# A nanobody at the surface of SCO1

The target is the SCO1 protein from Burkholderiales: MTSERAGRRRWLGRLLGTAAVAVGGVWLAGCGETKPAFNGIDLTGADYAQGFDLPDQFGQRRTLADFRGKVVVVFFGYTQCPDVCPTSLAELAEAKRLLGADGERLQGIFISVDPERDTPEIMRAYMASFDPTFLALRATPEELPALAKAFKVYYKKVPGSTPTSYTMDHSAGSYVYDTQGRLRLYHRYGSGAQALASDVKRLLDEAR

The starting nanobody is: EVQLVESGGGLVQAGGSLRLSCVASGIDANLDFMAWYRQPPGNERDWVATILSSMITYADSVKGRFTVSRDNAKNTLYLQMNSLEPEDTATYYCWDIRKQIWGQGTLVTVSS

Predicted structure:
């Protein structure tokens, strides 16, 4: 009996305190109080695409922990991709530029689905063609299937006219991690640099 | 089989302009995915610009001063360099990203 009466008075005090904030803040709270949706698909709390541990194009092993304090954008592709990968990397570089000074807190990461052709030397030149700060990560051919499954990333070799002219069908979206390395968003291919920059800015502002 | 040859380099005073050409030859020459790089004397190659289809991305140091274009009928990639500074002095290379082929380079010297 005493806990219910004490709970009711605490509830009323909290409700009155909330109502006083809501009466002063009814005009503030009356704005719906839900944050606008991100431009990307919200993946907060998902149990996949949680991280990586892979060498970059300079031979340094990388995890999400290396980028604490930055928003990380992870994209799967390959250097021989005719259109989707270069377009996505150009959009990412433009998003970094749109962020101005905050662009130093955006880390672009490219993970190869074609480790047989994507050597460190080629990946260094390829990434530098878009932004010298972008990193390319490479799993071994043996590691790649498990990595792709953990990210729910599709990839498939499509034969060309010669043994080395094959293309890779693959998922074309990007995974966006906040400054604490938590998966937050999925950006579909073609969503645009402005939409990505806006979402990255919001994630950076959460850390302030 | 595909070869890239740069030309149009030379000596120019600061504030001047040059247009570089990269001519691709060979049966399978394709300029869809190309880059310009430069190597300042005694330094590593630095990225200048990338063109993919109709999309063009520039290094911050050249943005607004340099323009990439191509003429597919002539198999030629161009780099228009305006408002040149002494820091732009370098050997300029074109790179076919899909074929992993570099040109021979053309020297640009910008005098103060």
């Amino acid at each position: 009996m005493t806990s219910e009466r004490a709970g009711r008075r605490r509830w009323l005090g909290r409700l009155l305190g909330t109502a006083a904030v809501a009466v002063g803040g009814v005009w503030l709270a009356g704005c719906g109080e839900t944050k606008p949706a991100f431009n990307g698909i919200d993946l907060t709390g998902a149990d996949y695409a949680q991280g990586f541990d892979l060498p970059d194009q300079f031979g340094q092993r990388r995890t999400l922990a290396d980028f604490r304090g930055k928003v990380v954008v992870v994209f799967f592709g390959y250097t021989q991709c005719p259109d989707v990968c270069p377009t996505s990397l150009a959009e990412l570089a433009e998003a970094k530029r749109l962020l101005g000074a905050d662009g130093e807190r955006l880390q672009g990461i490219f993970i190869s689905v074609d480790p047989e052709r994507d050597t460190p030397e080629i990946m260094r030149a390829y990434m530098a063609s878009f932004d010298p700060t972008f990193l390319a990560l490479r799993a071994t051919p043996e590691e790649l299937p498990a990595l792709a499954k953990a990210f729910k990333v599709y990839y498939k070799k499509v034969p060309g006219s010669t043994p080395t002219s094959y293309t890779m069908d693959h998922s074309a979206g990007s995974y966006v991690y906040d400054t604490q390395g938590r998966l937050r968003l999925y950006h579909r291919y073609g969503s645009g640099a402005q939409a990505l920059a806006s979402d990255v800015k919001r994630l950076l502002d959460e850390a302030r | 089989e595909v070869q890239l040859v740069e030309s149009g380099g030379g000596l120019v005073q600061a504030g001047g302009s040059l247009r570089l050409s990269c001519v691709a030859s060979g049966i399978d020459a394709n300029l869809d995915f190309m880059a310009w790089y430069r190597q300042p004397p005694g330094n590593e190659r630095d990225w200048v610009a990338t063109i993919l289809s109709s999309m063009i991305t520039y290094a911050d140091s050249v943005k607004g001063r340099f323009t990439v274009s191509r003429d597919n009928a002539k198999n030629t990639l161009y780099l228009q360099m305006n408002s040149l500074e002494p820091e732009d002095t370098a050997t300029y290379y074109c790179w076919d990203i899909r074929k992993q082929i570099w040109g021979q380079g053309t020297l640009v010297t910008v005098s103060s």

The site combines two helical stretches of the target, Pro86 to Arg97 and Ile122 to Phe130, with loop residues Thr79 to Asp83 and Pro132. It offers nonpolar side chains, exposed backbone and the acidic Asp83, Glu91 and Glu94.

None of these binders has been made or assayed; all structures and outcomes are computed. Nanobody numbering is sequential along the chain. Each variant is built on and compared with the template, the best design so far. The first template is the starting nanobody, which cannot be placed reliably on the target.

## Positions in CDR3 and CDR2

Does the Q100Y variant bind less well than the template? Yes, it is predicted to. This CDR3 replacement exchanges a flexible amide for an aromatic ring. Neither design settles into a dependable pose, so contacts cannot explain the decline.

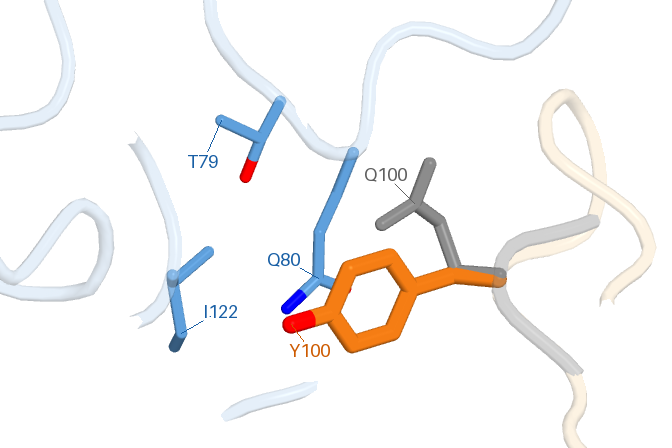
Q100Y near target Thr79, Gln80 and Ile122, with the old binder overlaid on the new pose, the old side chain gray, the new one orange and target residues blue. The close-ups each come from a single predicted structure, whose polar contacts are dashed; a bond that most other predictions lack is treated as absent in the text.

Is the binder improved by T57I, in CDR2? It appears not; predicted binding worsens. Isoleucine keeps threonine's branching and gives up its hydroxyl, but the pose remains uncertain and offers no explanation.

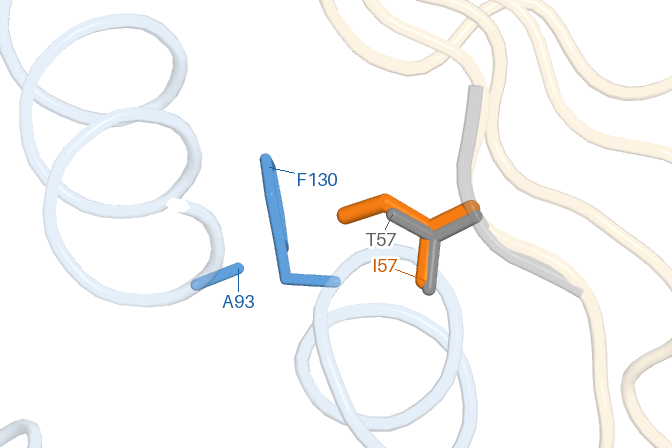
T57I near target Ala93 and Phe130, with the old binder overlaid on the new pose.

Does binding survive L52F/M55R intact? Yes, and it is predicted to improve. A credible pose emerges, with CDR2's Phe52 against target Pro86 and Arg55 just grazing target Ala90. Aromatic rings stack well on proline, which may help anchor the loop, although the two replacements share the credit. This variant becomes the template.

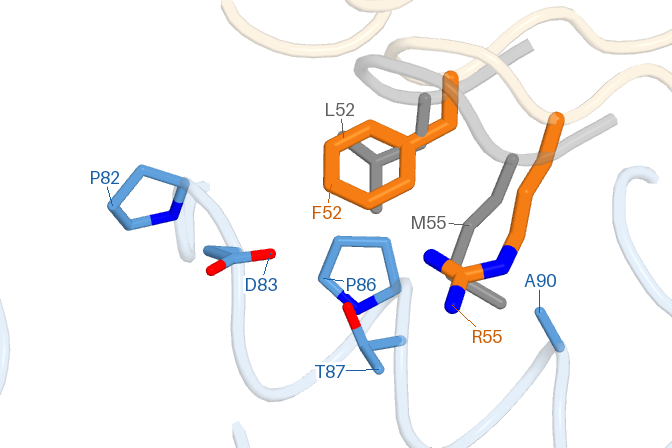
L52F/M55R beside target Asp83, Pro86, Thr87 and Ala90.

## The face formed by the three CDRs

Does T50P/F52V/W95F make a better, worse or equivalent binder? A far worse one, by prediction. In the template, Thr50 hydrogen-bonds to the backbone of target Ser129, Phe52 rests on target Pro86, and CDR3's Trp95 lies against target Ala125 and Tyr126. Proline lacks the hydroxyl and the other two replacements are smaller. The pose becomes unreliable, with no single culprit identifiable.

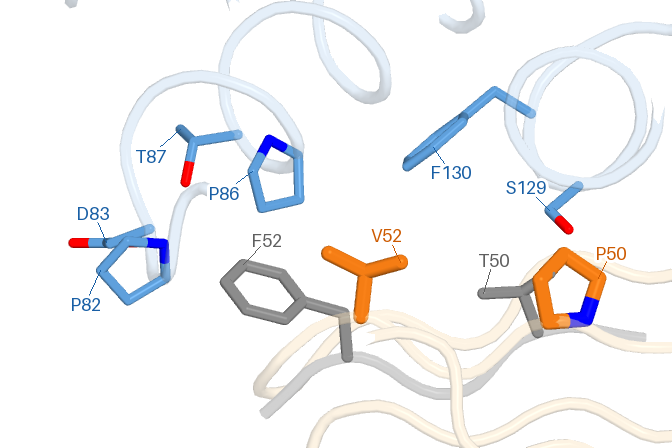
F52V and T50P overlaid on the earlier pose, near target Pro86, Thr87, Ser129 and Phe130.

Might F33Q/I97N/R98K be expected to bind more poorly? Yes, poorer binding is expected, and the pose is again uncertain. The template's Phe33, in CDR1, contacts target Pro86, Tyr126 and Phe130, while its Ile97 also touches Tyr126. Polar amides probably suit this nonpolar patch badly. Lysine keeps the charge of Arg98 but may not reproduce its packing and backbone hydrogen bond at target Pro82.

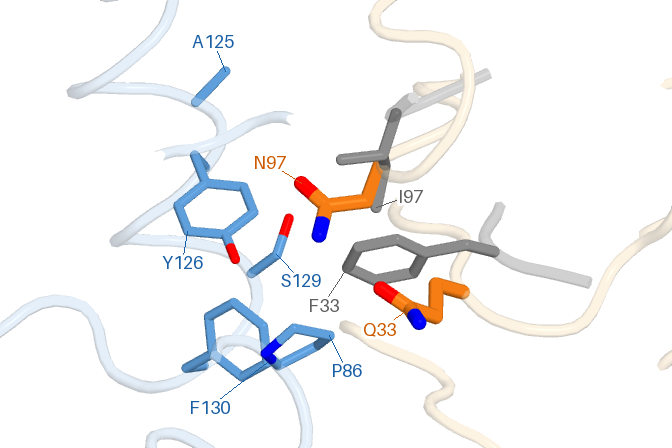
I97N and F33Q near target Pro86, Tyr126 and Phe130.

Is I56T/T57L/I97M better, worse or a tie? Better, in the prediction, and it becomes the template. Binder position 56 makes no lasting contact before or after. Where Thr57 only brushed target Ser129, Leu57 packs against target Phe130. Met97 meets target Ser129 and Phe130, whereas Ile97 met Tyr126. Binder Arg55 also gains a salt bridge to target Glu91, while binder Tyr37 and Thr50 lose packing on target Ala125 and Ser129, respectively.

Nonpolar cover for Phe130 plausibly helps, but no replacement is isolated. Isoleucine at 57 did not help the starting design, so shape or context may matter as well.

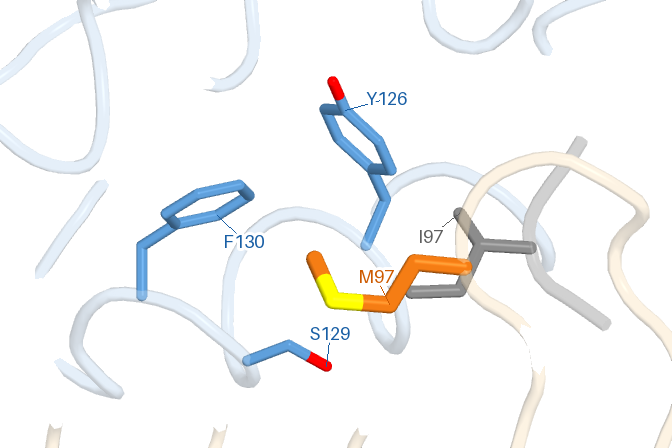
I97M beside target Tyr126, Ser129 and Phe130.

Does the F52I/R98K/Q100M variant bind less well than the template? Yes, much less well in the model, with no trustworthy pose. It removes the Phe52 ring from target Pro86, Thr87 and Ala90, and again changes the arginine that holds target Pro82. Methionine also cannot match the hydrogen bond from Gln100 to target Thr79, though it might preserve the packing on Ile122. Any of these could contribute.

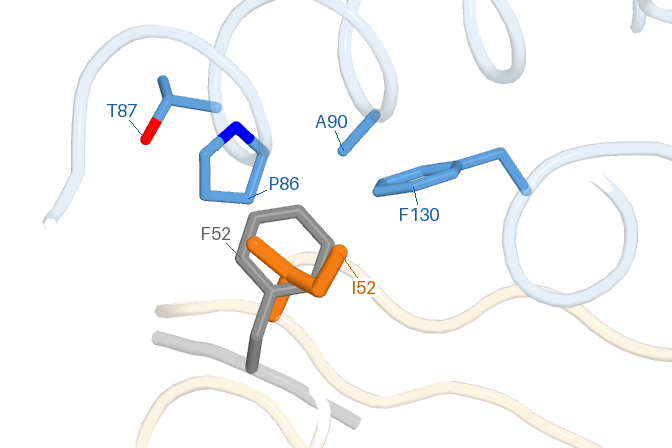
F52I near target Pro86, Thr87, Ala90 and Phe130.

Is the binder improved by A35H/W95L/M97Y? It appears not; predicted binding falls sharply and the pose is no longer dependable. CDR1's Ala35 lightly touches target Ser129, Met97 lies on target Ser129 and Phe130, and Trp95 covers target Ala125 and Tyr126. Rings at 35 and 97 may crowd this helix, while leucine at 95 offers less surface.

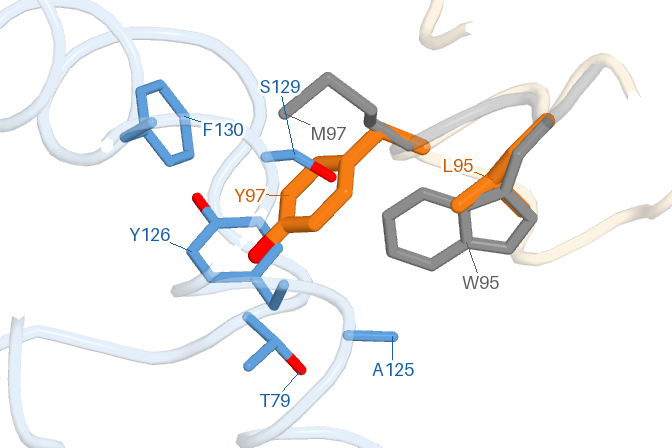
M97Y and W95L overlaid on the earlier pose, near target Ala125, Tyr126, Ser129 and Phe130.

## Side chains along CDR2 and CDR3

Does binding survive S53K intact? Yes, and the model has it improving. Ser53 in CDR2 has no consistent partner, whereas the long, positive Lys53 forms a salt bridge with target Asp83. Binder Arg55 adds one with target Glu94, although Phe52 loses touch with target Ala90. Matching the site's negative charge is the likely benefit, and Lys53 joins the template.

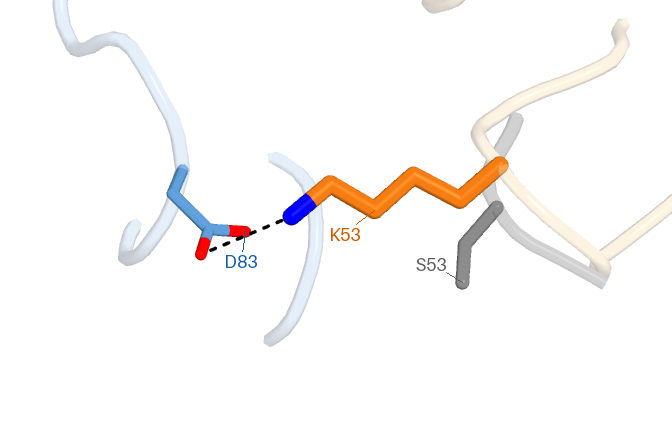
S53K beside target Asp83.

Does W95Y give a better, worse or equivalent binder? A far better one, as predicted, and it is carried forward. Trp95 contacts target Ala125 and Tyr126, but Tyr95 keeps only Ala125, and binder Met97 loses target Phe130. In exchange, the Arg98 backbone and Gln100 both gain hydrogen bonds to target Gln80.

Tyrosine may let CDR3 settle more favorably against that loop. Smaller size alone is not shown to suffice, since phenylalanine and leucine at 95 appeared only in combinations that fared badly.

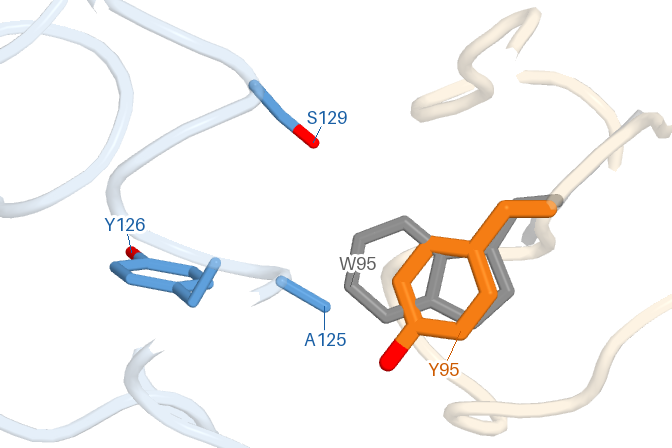
W95Y beside target Ala125, Tyr126 and Ser129.

Might the T50E variant be expected to bind more poorly? Yes, far poorer binding is expected. Thr50 hydrogen-bonds to the backbone of target Ser129. Glu50 instead forms a salt bridge with target Arg138, in a different pose. A longer, negative side chain that cannot donate the original bond probably does not fit there, and the new charge pair fails to compensate.

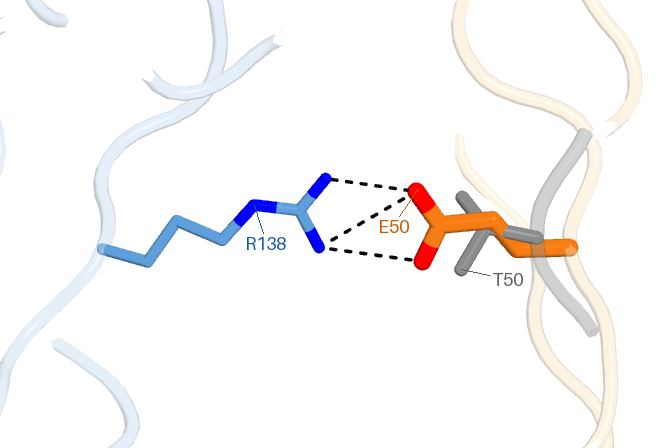
T50E with target Arg138, the old binder overlaid on the new pose.

Is K53R/R55S/L57R better, worse or a tie? Much worse, by prediction. Arg53 preserves the salt bridge to target Asp83, but Ser55 loses the one to target Glu91. Leu57 lies on target Ala90 and Phe130, while Arg57 retains only Phe130 and adds a hydrogen bond to its backbone. Framework residues Tyr37 and Trp47 also lose their hydrogen bonds to target Ser129. CDR2's net charge is unchanged, suggesting that placement of the charges matters.

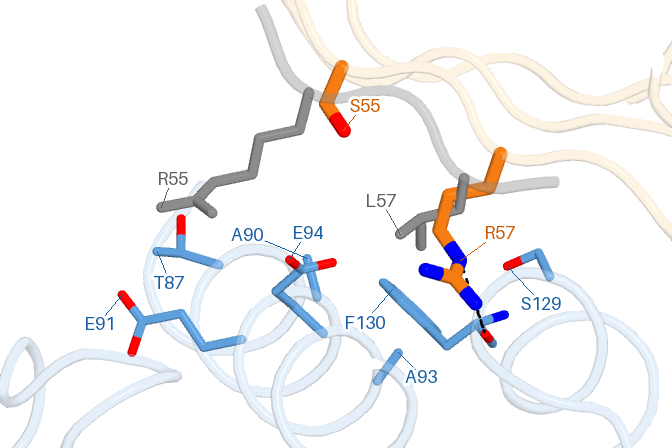
L57R and R55S near target Ala90, Glu91, Glu94 and Phe130.

Does the R55S/Y95W variant bind less well than the template? Yes, far less well in the computation. Trp95 regains target Tyr126 and Met97 regains target Phe130, but Ser55 cannot pair with target Glu91. Binder Tyr37 loses its hydrogen bond to the target's Ser129 backbone, while Phe52 and Leu57 slip off target Asp83 and Ala90, respectively. Because Y95W undoes a large gain, the cost of R55S itself stays unclear.

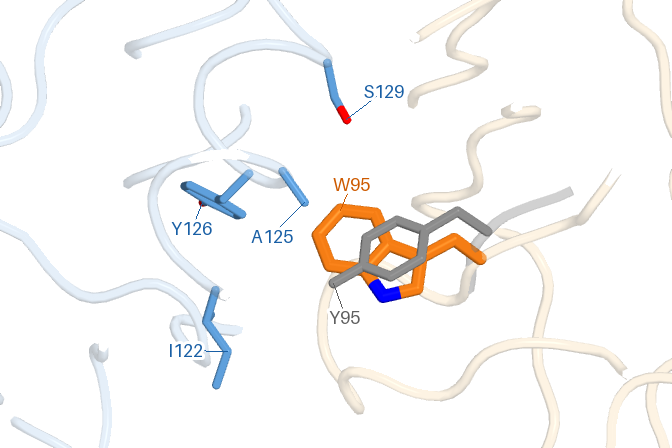
Y95W beside target Ile122, Ala125, Tyr126 and Ser129.

Is the binder improved by F52H/K53G? It appears not; predicted binding drops steeply and no reliable pose remains. Phe52 packs against target Asp83, Pro86 and Thr87, and Lys53 pairs with that same aspartate. Histidine is a smaller, more polar ring and glycine has no side chain, so two neighboring holds are probably weakened together.

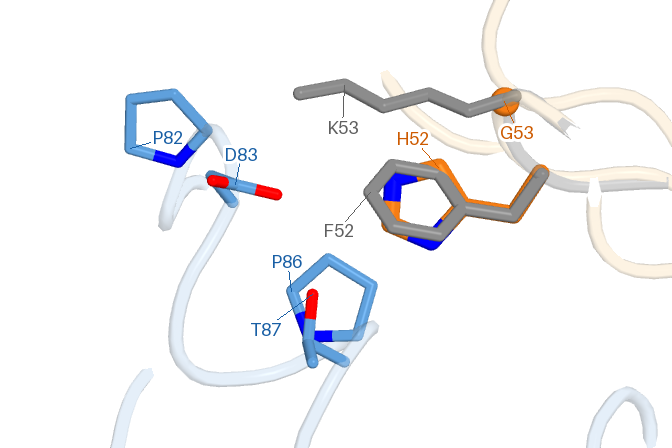
F52H/K53G overlaid on the earlier pose, near target Asp83, Pro86 and Thr87.

Does binding survive S54G/Y95W/M97V intact? No, it is predicted to weaken greatly. Binder position 54 has no stable contact either way. Trp95 again adds target Tyr126 to Ala125, while the shorter Val97 keeps target Tyr126 but loses Met97's contact with Ser129. Binder Gln100 loses its hydrogen bonds to target Thr79 and Gln80, and Phe52 leaves target Asp83. This fits the idea that tryptophan seats CDR3 less well, though the other replacements may contribute.

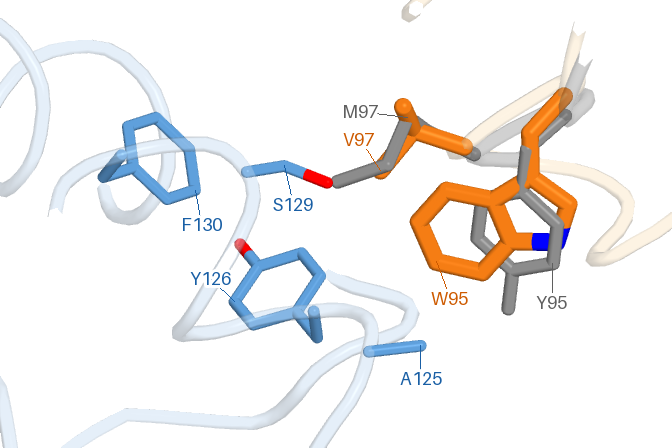
M97V and Y95W beside target Ala125, Tyr126, Ser129 and Phe130.

## What SCO1 wants from a binder

The best design carries L52F/S53K/M55R/I56T/T57L/W95Y/I97M. It has a confidently modelled interface and is predicted to bind far better than the starting nanobody.

Its sequence is: EVQLVESGGGLVQAGGSLRLSCVASGIDANLDFMAWYRQPPGNERDWVATIFKSRTLYADSVKGRFTVSRDNAKNTLYLQMNSLEPEDTATYYCYDMRKQIWGQGTLVTVSS

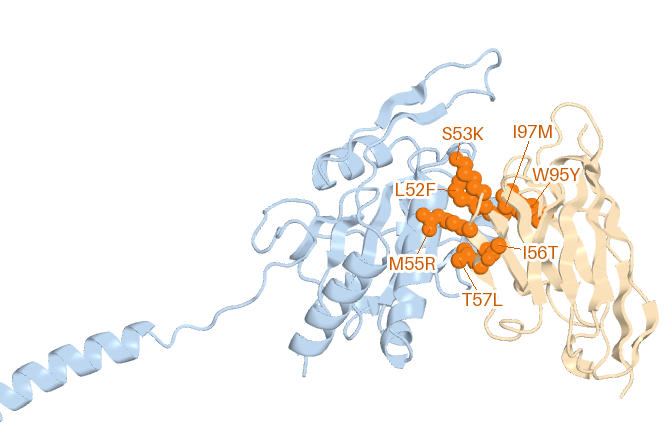
The final complex, with the target pale blue, the binder pale orange and side chains that differ from the start as orange spheres.

The predictions favor nonpolar cover for the middle of the site. Binder Phe33 and Phe52 put aromatic rings on target Pro86, Leu57 covers target Ala90 and Phe130, and Met97 meets target Tyr126 and Ser129. At the acidic edge they favor long, positive side chains, with Lys53 facing target Asp83 and Arg55 facing target Glu91.

Hydrogen bonds complete the modelled fit. Binder Tyr37, Trp47 and Thr50 all engage the backbone of target Ser129, while Arg98 and Gln100 hold the target loop from Thr79 to Pro82. Tyrosine at binder position 95, resting on target Ala125, gives the largest gain traceable to one replacement. Framework Lys63 remains near the like-charged target Arg97, a possible repulsion that no variant probes.

The predictions argue most directly against glutamate at binder position 50 and tryptophan in place of Tyr95. Less directly, since the replacements come in groups, they discourage shrinking Phe52, removing the charges at 53 and 55, changing Arg98, or putting polar side chains at 33, 57 and 97.